The target is a bacterial Pleckstrin homology domain-containing protein from Streptococcus acidominimus.

Target sequence: MGLLSDFIKNIGQAEKKKIEEHLNELLLPTEQMTATFDFTSDIMIFTDRRLIWVDKQRIGNNRIYYKSFPYRSISHFEIEIYGVGKFKFWTLASTEPVISMTILDVKTAFAFQRAFAEVVSN

Starting nanobody, numbered sequentially along the chain: QVQLQESGGGTVQPGGSLKLSCSAAPELASRAKIYGWFRQAPGQEREFVAGISVRSGSTYYADSVKGRFTISRDNAMNAVYLQMNSVKAEDTAVYYCAAIVRSRGDDSVDDPVYWGQGTQVTVSS

Modelled complex:
């Protein structure tokens, strides 16, 4: 089992531990994490089945918010580069972006966009 | 309406230290999620330097400055700082303060980024 604490920064140790405990319960028995992107406001977890989003901004009072997006549910995505990277994606069922993120480091935004494109374009 | 003001720029010798400050207007500060420092050297694109989450205090750094620069904030003063240590010639740039804020209504999917005017840092031997 990969330890998220080795790759996750910018949250408290208690929050990291709780996220790891929740992920042990959220992941299917045969599901494997393939990549993790640690952003200042979000964590994006790629598995062999889905994208899991963690909202760092709303962690508190023993609450942690998660969203899961099966890759086939994702219809398209957008990246805007202007000082920062702004990344958005949609599902087939939505008319508005289901996730909108600001990624401060443009190099990281490009790396994330490549990983995202690889899983949703197949 | 945008009220981010940088200060503290100037000339510093290689290996020296300099501290930049950014003052955020109270209305902007009340909505800020993340503060950041960016820099732009002549002929180059603006690049990320450091960021700090308002809620958690977590910090993030570009590889080029990691271990040399420290971002911090003072919530009471609505201030964000960049402590620059062990400066190098390649740190010469205009440094910009930025804030990512919650849009009005606090339900926005897209959070605006506000930029300061910039302060010049020159590293010269």
């Amino acid at each position: 089992m990969g330890l998220l604490s080795d790759f996750i920064k910018n949250i408290g140790q208690a929050e990291k531990k709780k996220i790891e405990e929740h992920l042990n319960e959220l992941l299917l028995p045969t599901e494997q994490m393939t990549a993790t992107f640690d952003f200042t406001s979000d964590i994006m977890i790629f598995t062999d089945r889905r994208l899991i989003w963690v909202d760092k901004q709303r962690i508190g009072n023993n609450r942690i918010y998660y969203k899961s997006f099966p890759y086939r549910s994702i219809s398209h995505f957008e990246i805007e580069i202007y000082g920062v990277g702004k990344f958005k994606f949609w599902t087939l069922a939505s008319t508005e972006p289901v996730i909108s993120m600001t990624i401060l480091d443009v190099k990281t935004a490009f790396a994330f966009q490549r990983a995202f494109a690889e899983v949703v374009s197949n | 309406q945008v009220q981010l003001q940088e200060s503290g720029g100037g000339t510093v010798q290689p290996g020296g230290s300099l501290k930049l400050s950014c003052s955020a207007a109270p209305e902007l500060a009340s909505r800020a999620k993340i503060y950041g420092w960016f820099r732009q050297a002549p002929g180059q694109e603006r690049e990320f330097v450091a960021g700090i989450s308002v809620r958690s205090g977590s910090t993030y750094y570009a590889d080029s400055v990691k271990g040399r620069f420290t971002i911090s904030r003072d919530n009471a003063m609505n201030a964000v700082y960049l402590q620059m240590n062990s400066v190098k010639a390649e740190d010469t740039a205009v440094y910009y303060c930025a804030a990512i804020v919650r849009s009005r209504g606090d339900d926005s999917v897209d959070d605006p980024v506000y930029w300061g005017q910039g302060t010049q840092v020159t590293v010269s031997s």

Every structure and every shift in binding described here comes from computation, not from experiment.

The first variant makes two binder mutations, I34Q and P112V. Ile34, in CDR1, rests against the target's Thr40, while Pro112, in CDR3, grazes its Lys86. Computed binding is essentially unchanged, so the starting design remains the incumbent. Gln34 hydrogen-bonds to Thr40, and in a shifted pose the binder's Arg102 forms salt bridges with the target's Asp42 and Asp55. Contacts lost elsewhere may offset these gains.

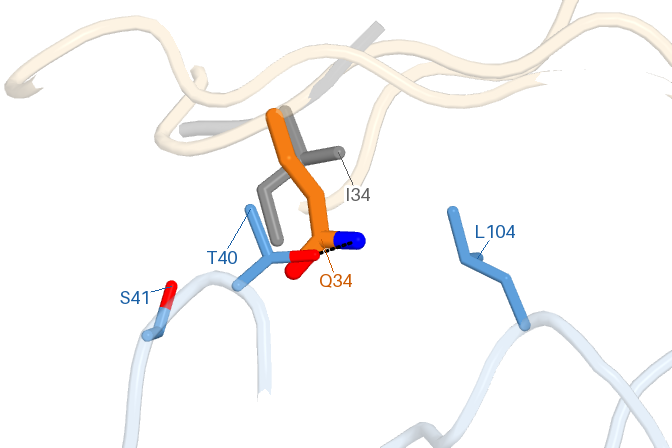
I34Q near target Thr40, Ser41 and Leu104, with the old side chain gray, the new one orange and target residues blue. Dashes in these pictures mark polar contacts in a single prediction; the text counts only contacts that most of the models share.

Next come S108T and P112S in CDR3, where Ser108 has no lasting contact and Pro112 only brushes the target. Computed binding goes up, and this becomes the incumbent. Thr108 packs against the target's Val98, Ser112 makes no stable contact, and the pose shifts to give the same Arg102 salt bridges. Threonine's extra methyl may help, as may freeing the loop from proline.

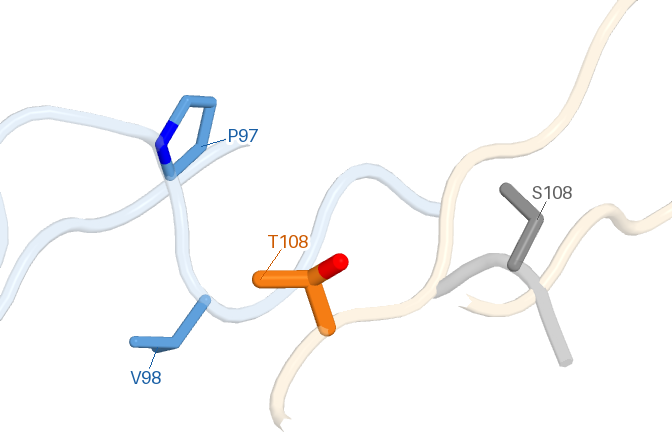
S108T near target Pro97 and Val98, with the old binder laid onto the new pose.

Staying in CDR3, we try R104K and D107A. Arg104 forms a salt bridge with the target's Asp55 but lies against its like-charged Arg58; Asp107 bonds through its backbone to the target's Lys67. The pair is computed to be unfavorable. Ala107 keeps the backbone bond, whereas Lys104 loses the salt bridge and stays near Arg58, probably retaining the repulsion without the compensation.

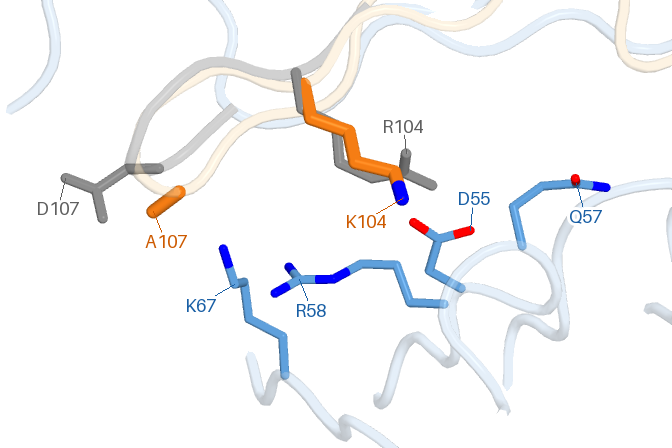
R104K and D107A with target Asp55, Gln57, Arg58 and Lys67.

Now take K33H in CDR1 and R55H in CDR2. Lys33 leans on the target's Gln57, and Arg55 hydrogen-bonds to the backbone of its Lys56. Computed binding rises, and both histidines enter the incumbent. His33 hydrogen-bonds to the target's Ser41 and Gln57, while His55 has no steady partner. The ring bridging those polar residues is the likelier benefit, though neither mutation is tested alone.

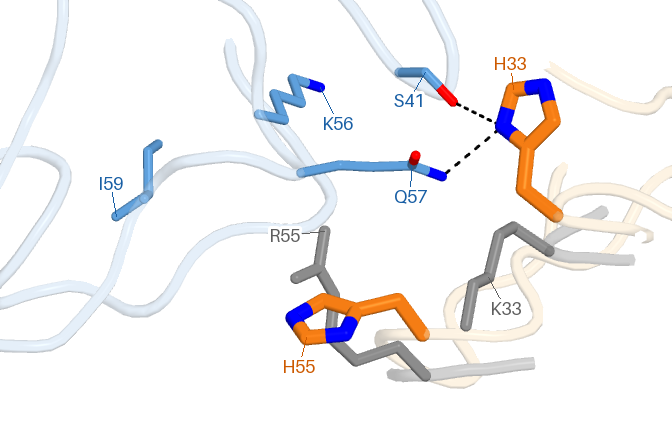
R55H and K33H with target Ser41, Lys56, Gln57 and Ile59.

D107T and S112W return us to CDR3. Here Asp107 holds the target's Lys67 by both a backbone bond and a salt bridge, and Ser112 has no regular contact. Computed binding goes down. Thr107 keeps only the backbone bond and Trp112 finds no partner, so the variant seems to give up a charge pair for unused bulk.

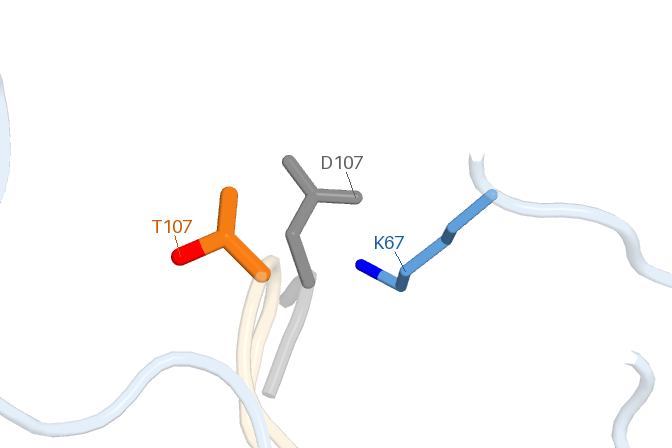
D107T beside target Lys67.

In CDR1, H33Q and I34Q replace the histidine bridging the target's Ser41 and Gln57 and the isoleucine touching its Thr40 and Leu104. This combination is computed to be unfavorable. Gln34 adds a hydrogen bond to Thr40, but Gln33 lets go of Gln57, and the binder's Tyr60 leaves the target's Asn10. Those losses plausibly outweigh the new bonding.

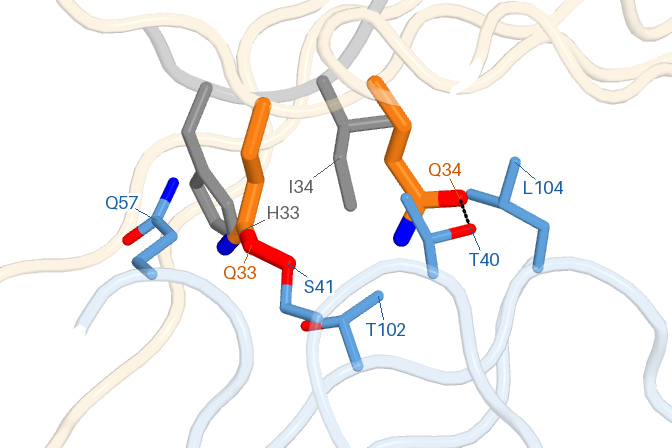
I34Q and H33Q with target Thr40, Ser41, Gln57, Thr102 and Leu104.

The next variant combines Y60W and D111S. Tyr60, in CDR2, hydrogen-bonds to the target's Asn10 and packs against it and Thr40. Asp111, in CDR3, bonds through its backbone to the target's Lys86 and Ser100, lies against Met101 and hydrogen-bonds to Thr102. Computed binding falls sharply. No reliable pose emerges; serine may be too short to sustain that network, but this variant cannot separate the mutations.

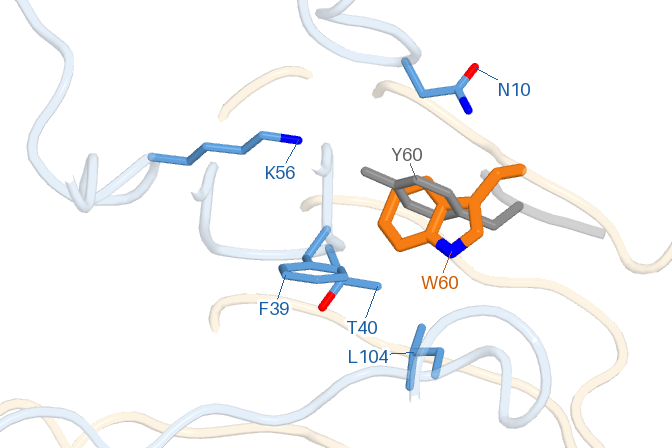
Y60W with target Asn10, Phe39, Thr40, Lys56 and Leu104.

T108L and V109F enlarge neighboring CDR3 residues. Thr108 touches the target's Val98, while Val109 packs against its Trp53 and Ile99 and pairs backbone to backbone with Val98 and Ser100. Computed binding drops. Leu108 still reaches Val98, but Phe109 loses the pairing, and the binder's Asp107 releases Lys67. The ring probably pushes the loop off the target's strand.

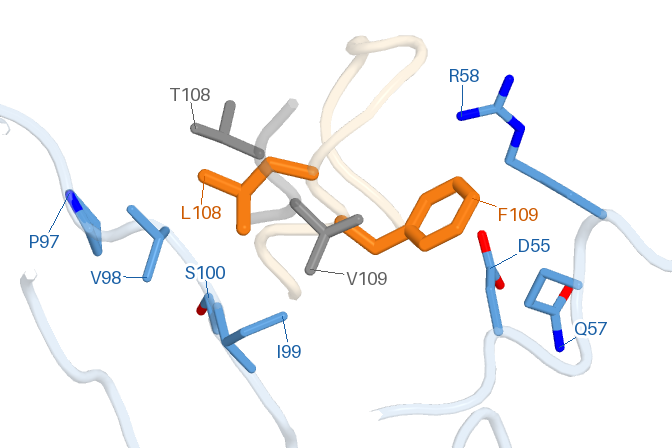
V109F and T108L with target Asp55, Gln57, Arg58 and Pro97 through Ser100.

Consider Y60N with D111N, altering the tyrosine on the target's Asn10 and Thr40 and the aspartate along its Ser100 to Thr102. The result is computed to be unfavorable. The pose shifts, Asn60 scarcely reaches its neighbors, and Asn111 retains only the backbone bond to Lys86. Asparagine nearly matches aspartate in shape, which suggests the carboxylate matters, although losing the aromatic ring may also cost.

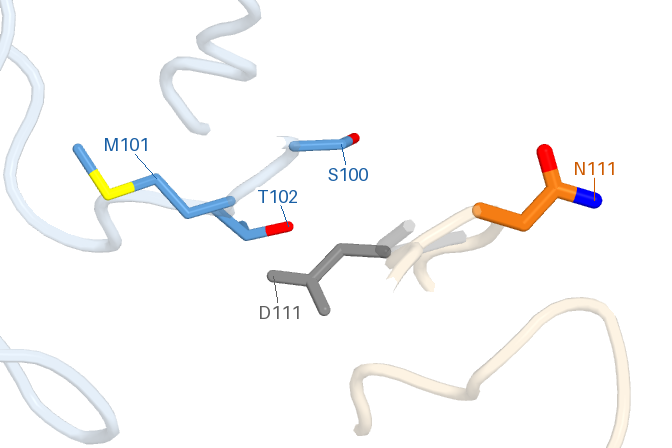
D111N with target Ser100, Met101 and Thr102.

V109I and D111Y change both CDR3 residues that pair with the backbone of the target's Ser100. Computed binding goes down steeply. Without a trustworthy pose there are no contacts to read, but a tyrosine may well be too bulky for the aspartate's place beside Thr102.

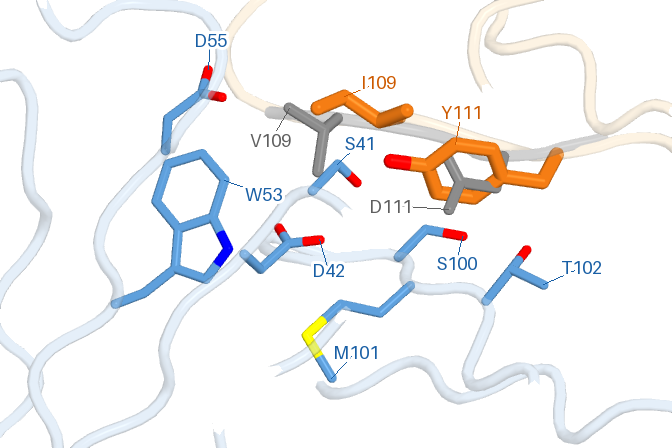
D111Y and V109I with target Ser41, Asp42, Trp53, Asp55 and Ser100 through Thr102.

Now Y60W is made alone, replacing the tyrosine that bonds to the target's Asn10 and touches Thr40. Computed binding goes up substantially, giving a new incumbent. Trp60 spreads across the target's Lys9, Asn10 and Thr40, while the binder's Ser53, Ser56 and Thr59 gain contacts with Asn10 or Lys9. The broader ring appears to seat CDR2 against this loop, which also points to D111S as the problem in the earlier pairing.

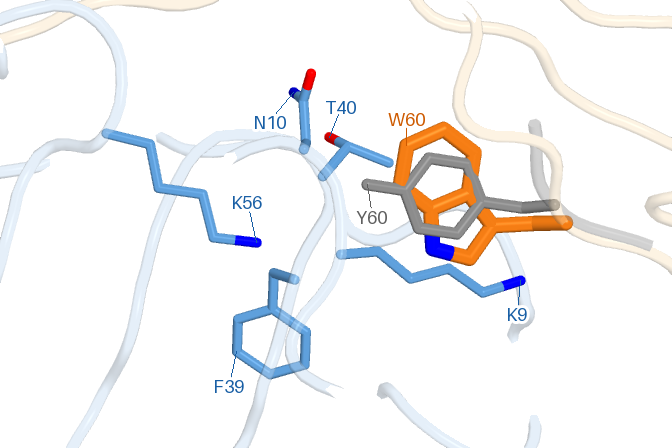
Y60W with target Lys9, Asn10, Phe39, Thr40 and Lys56.

With I34T and V109Y, we revisit the isoleucine on the target's Thr40 and Leu104 and the valine that touches its Trp53 and pairs with Val98 and Ser100. The variant is computed to be strongly unfavorable. Thr34 bonds to Thr40 and Tyr109 to the target's Arg58, but the backbone pairing with Val98 disappears. Again, a ring at 109 seems to disturb the strand.

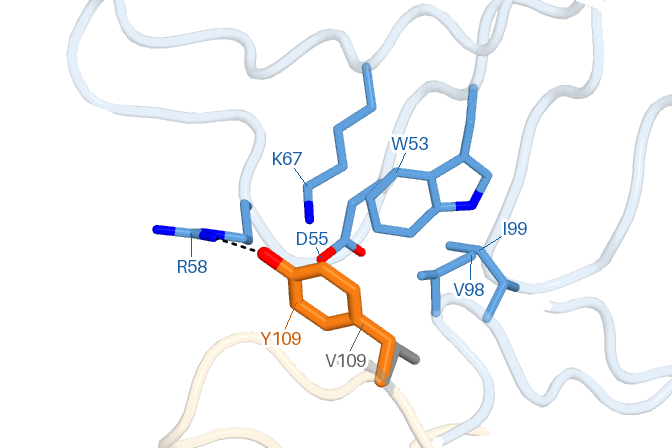
V109Y with target Trp53, Asp55, Arg58, Lys67, Val98 and Ile99.

H55R restores the original CDR2 arginine, and R104Y accompanies it. His55 has no stable contact, while Arg104 still sits between the target's Asp55 and Arg58. Computed binding increases, and the incumbent takes both mutations. Arg55 now hydrogen-bonds to the backbone of the target's Asn10 and Ile59. Tyr104 bonds to Asp55 and packs against Arg58 without a like charge. Either the added reach or the relieved repulsion could explain the gain.

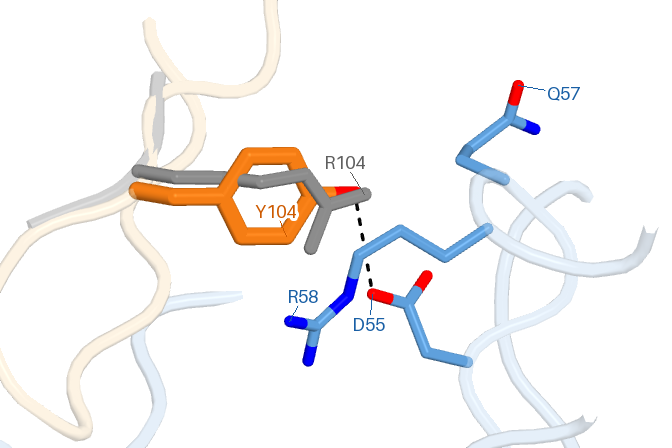
R104Y with target Asp55, Gln57 and Arg58.

D111L is tried by itself. Asp111 retains its bonds to the target's Lys86, Ser100 and Thr102, but also lies near its negatively charged Asp42. Computed binding plunges. No dependable pose is found, and here the single mutation is responsible. Leucine's side chain cannot accept hydrogen bonds, which apparently matter more than any repulsion from Asp42.

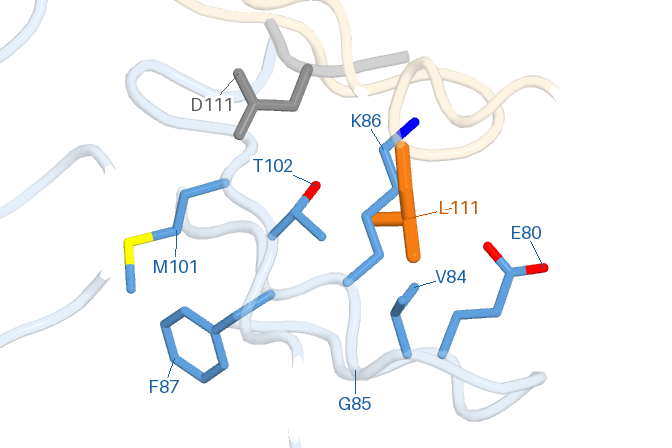
D111L laid onto the earlier design's pose, with target Glu80, Val84 through Phe87, Met101 and Thr102.

W60F and V113A both shrink side chains. Trp60 covers the target's Lys9, Asn10 and Thr40, and Val113, in CDR3, skims its Val84 and Thr102. This is computed to be highly unfavorable. Phe60 no longer reaches Lys9, Ala113 loses touch, and the binder's framework Arg46 and Phe48 give up contacts with the target's Tyr82 and Asp105, respectively. The smaller ring is the likelier cause, given the earlier gain from tryptophan.

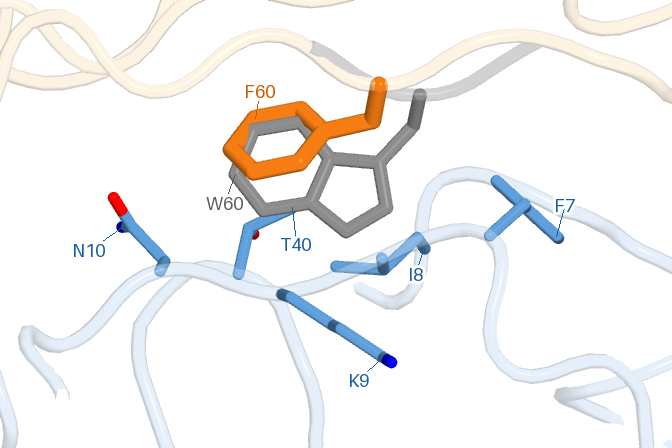
W60F with target Phe7 through Asn10 and Thr40.

The best design overall is therefore the incumbent carrying K33H, Y60W, R104Y, S108T and P112S, with Arg55 restored. Its computed binding is far above that of the start, and its interface is predicted with confidence.

Final sequence: QVQLQESGGGTVQPGGSLKLSCSAAPELASRAHIYGWFRQAPGQEREFVAGISVRSGSTWYADSVKGRFTISRDNAMNAVYLQMNSVKAEDTAVYYCAAIVRSYGDDTVDDSVYWGQGTQVTVSS

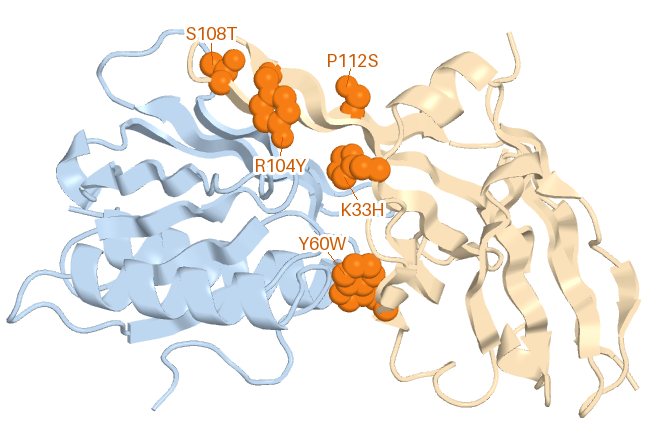
The final complex, with the target pale blue, the binder pale orange and side chains that differ from the start as orange spheres.

So what does this target want? The predictions favor a CDR3 lying along its strand from Val98 to Thr102, with a compact valine at binder position 109 and an aspartate at 111. They also favor a broad tryptophan at 60 over the target's Lys9, Asn10 and Thr40. Framework residues Phe38, Arg46, Phe48 and Trp115, never varied, cover the target's Tyr82 to Val84, Leu104 and Asp105.

With less certainty, because these were changed in pairs, the predictions favor binder His33 by the target's Ser41 and Gln57, Arg55 reaching backbone near Asn10, Tyr104 between Asp55 and Arg58, Asp107 near Lys67, and Thr108 by Val98. The binder's Arg102 complements the target's Asp42 and Asp55. What they discourage is replacing Asp111, putting an aromatic ring at 109 or shrinking residue 60, and extra hydrogen bonds from position 34 bring no evident predicted gain.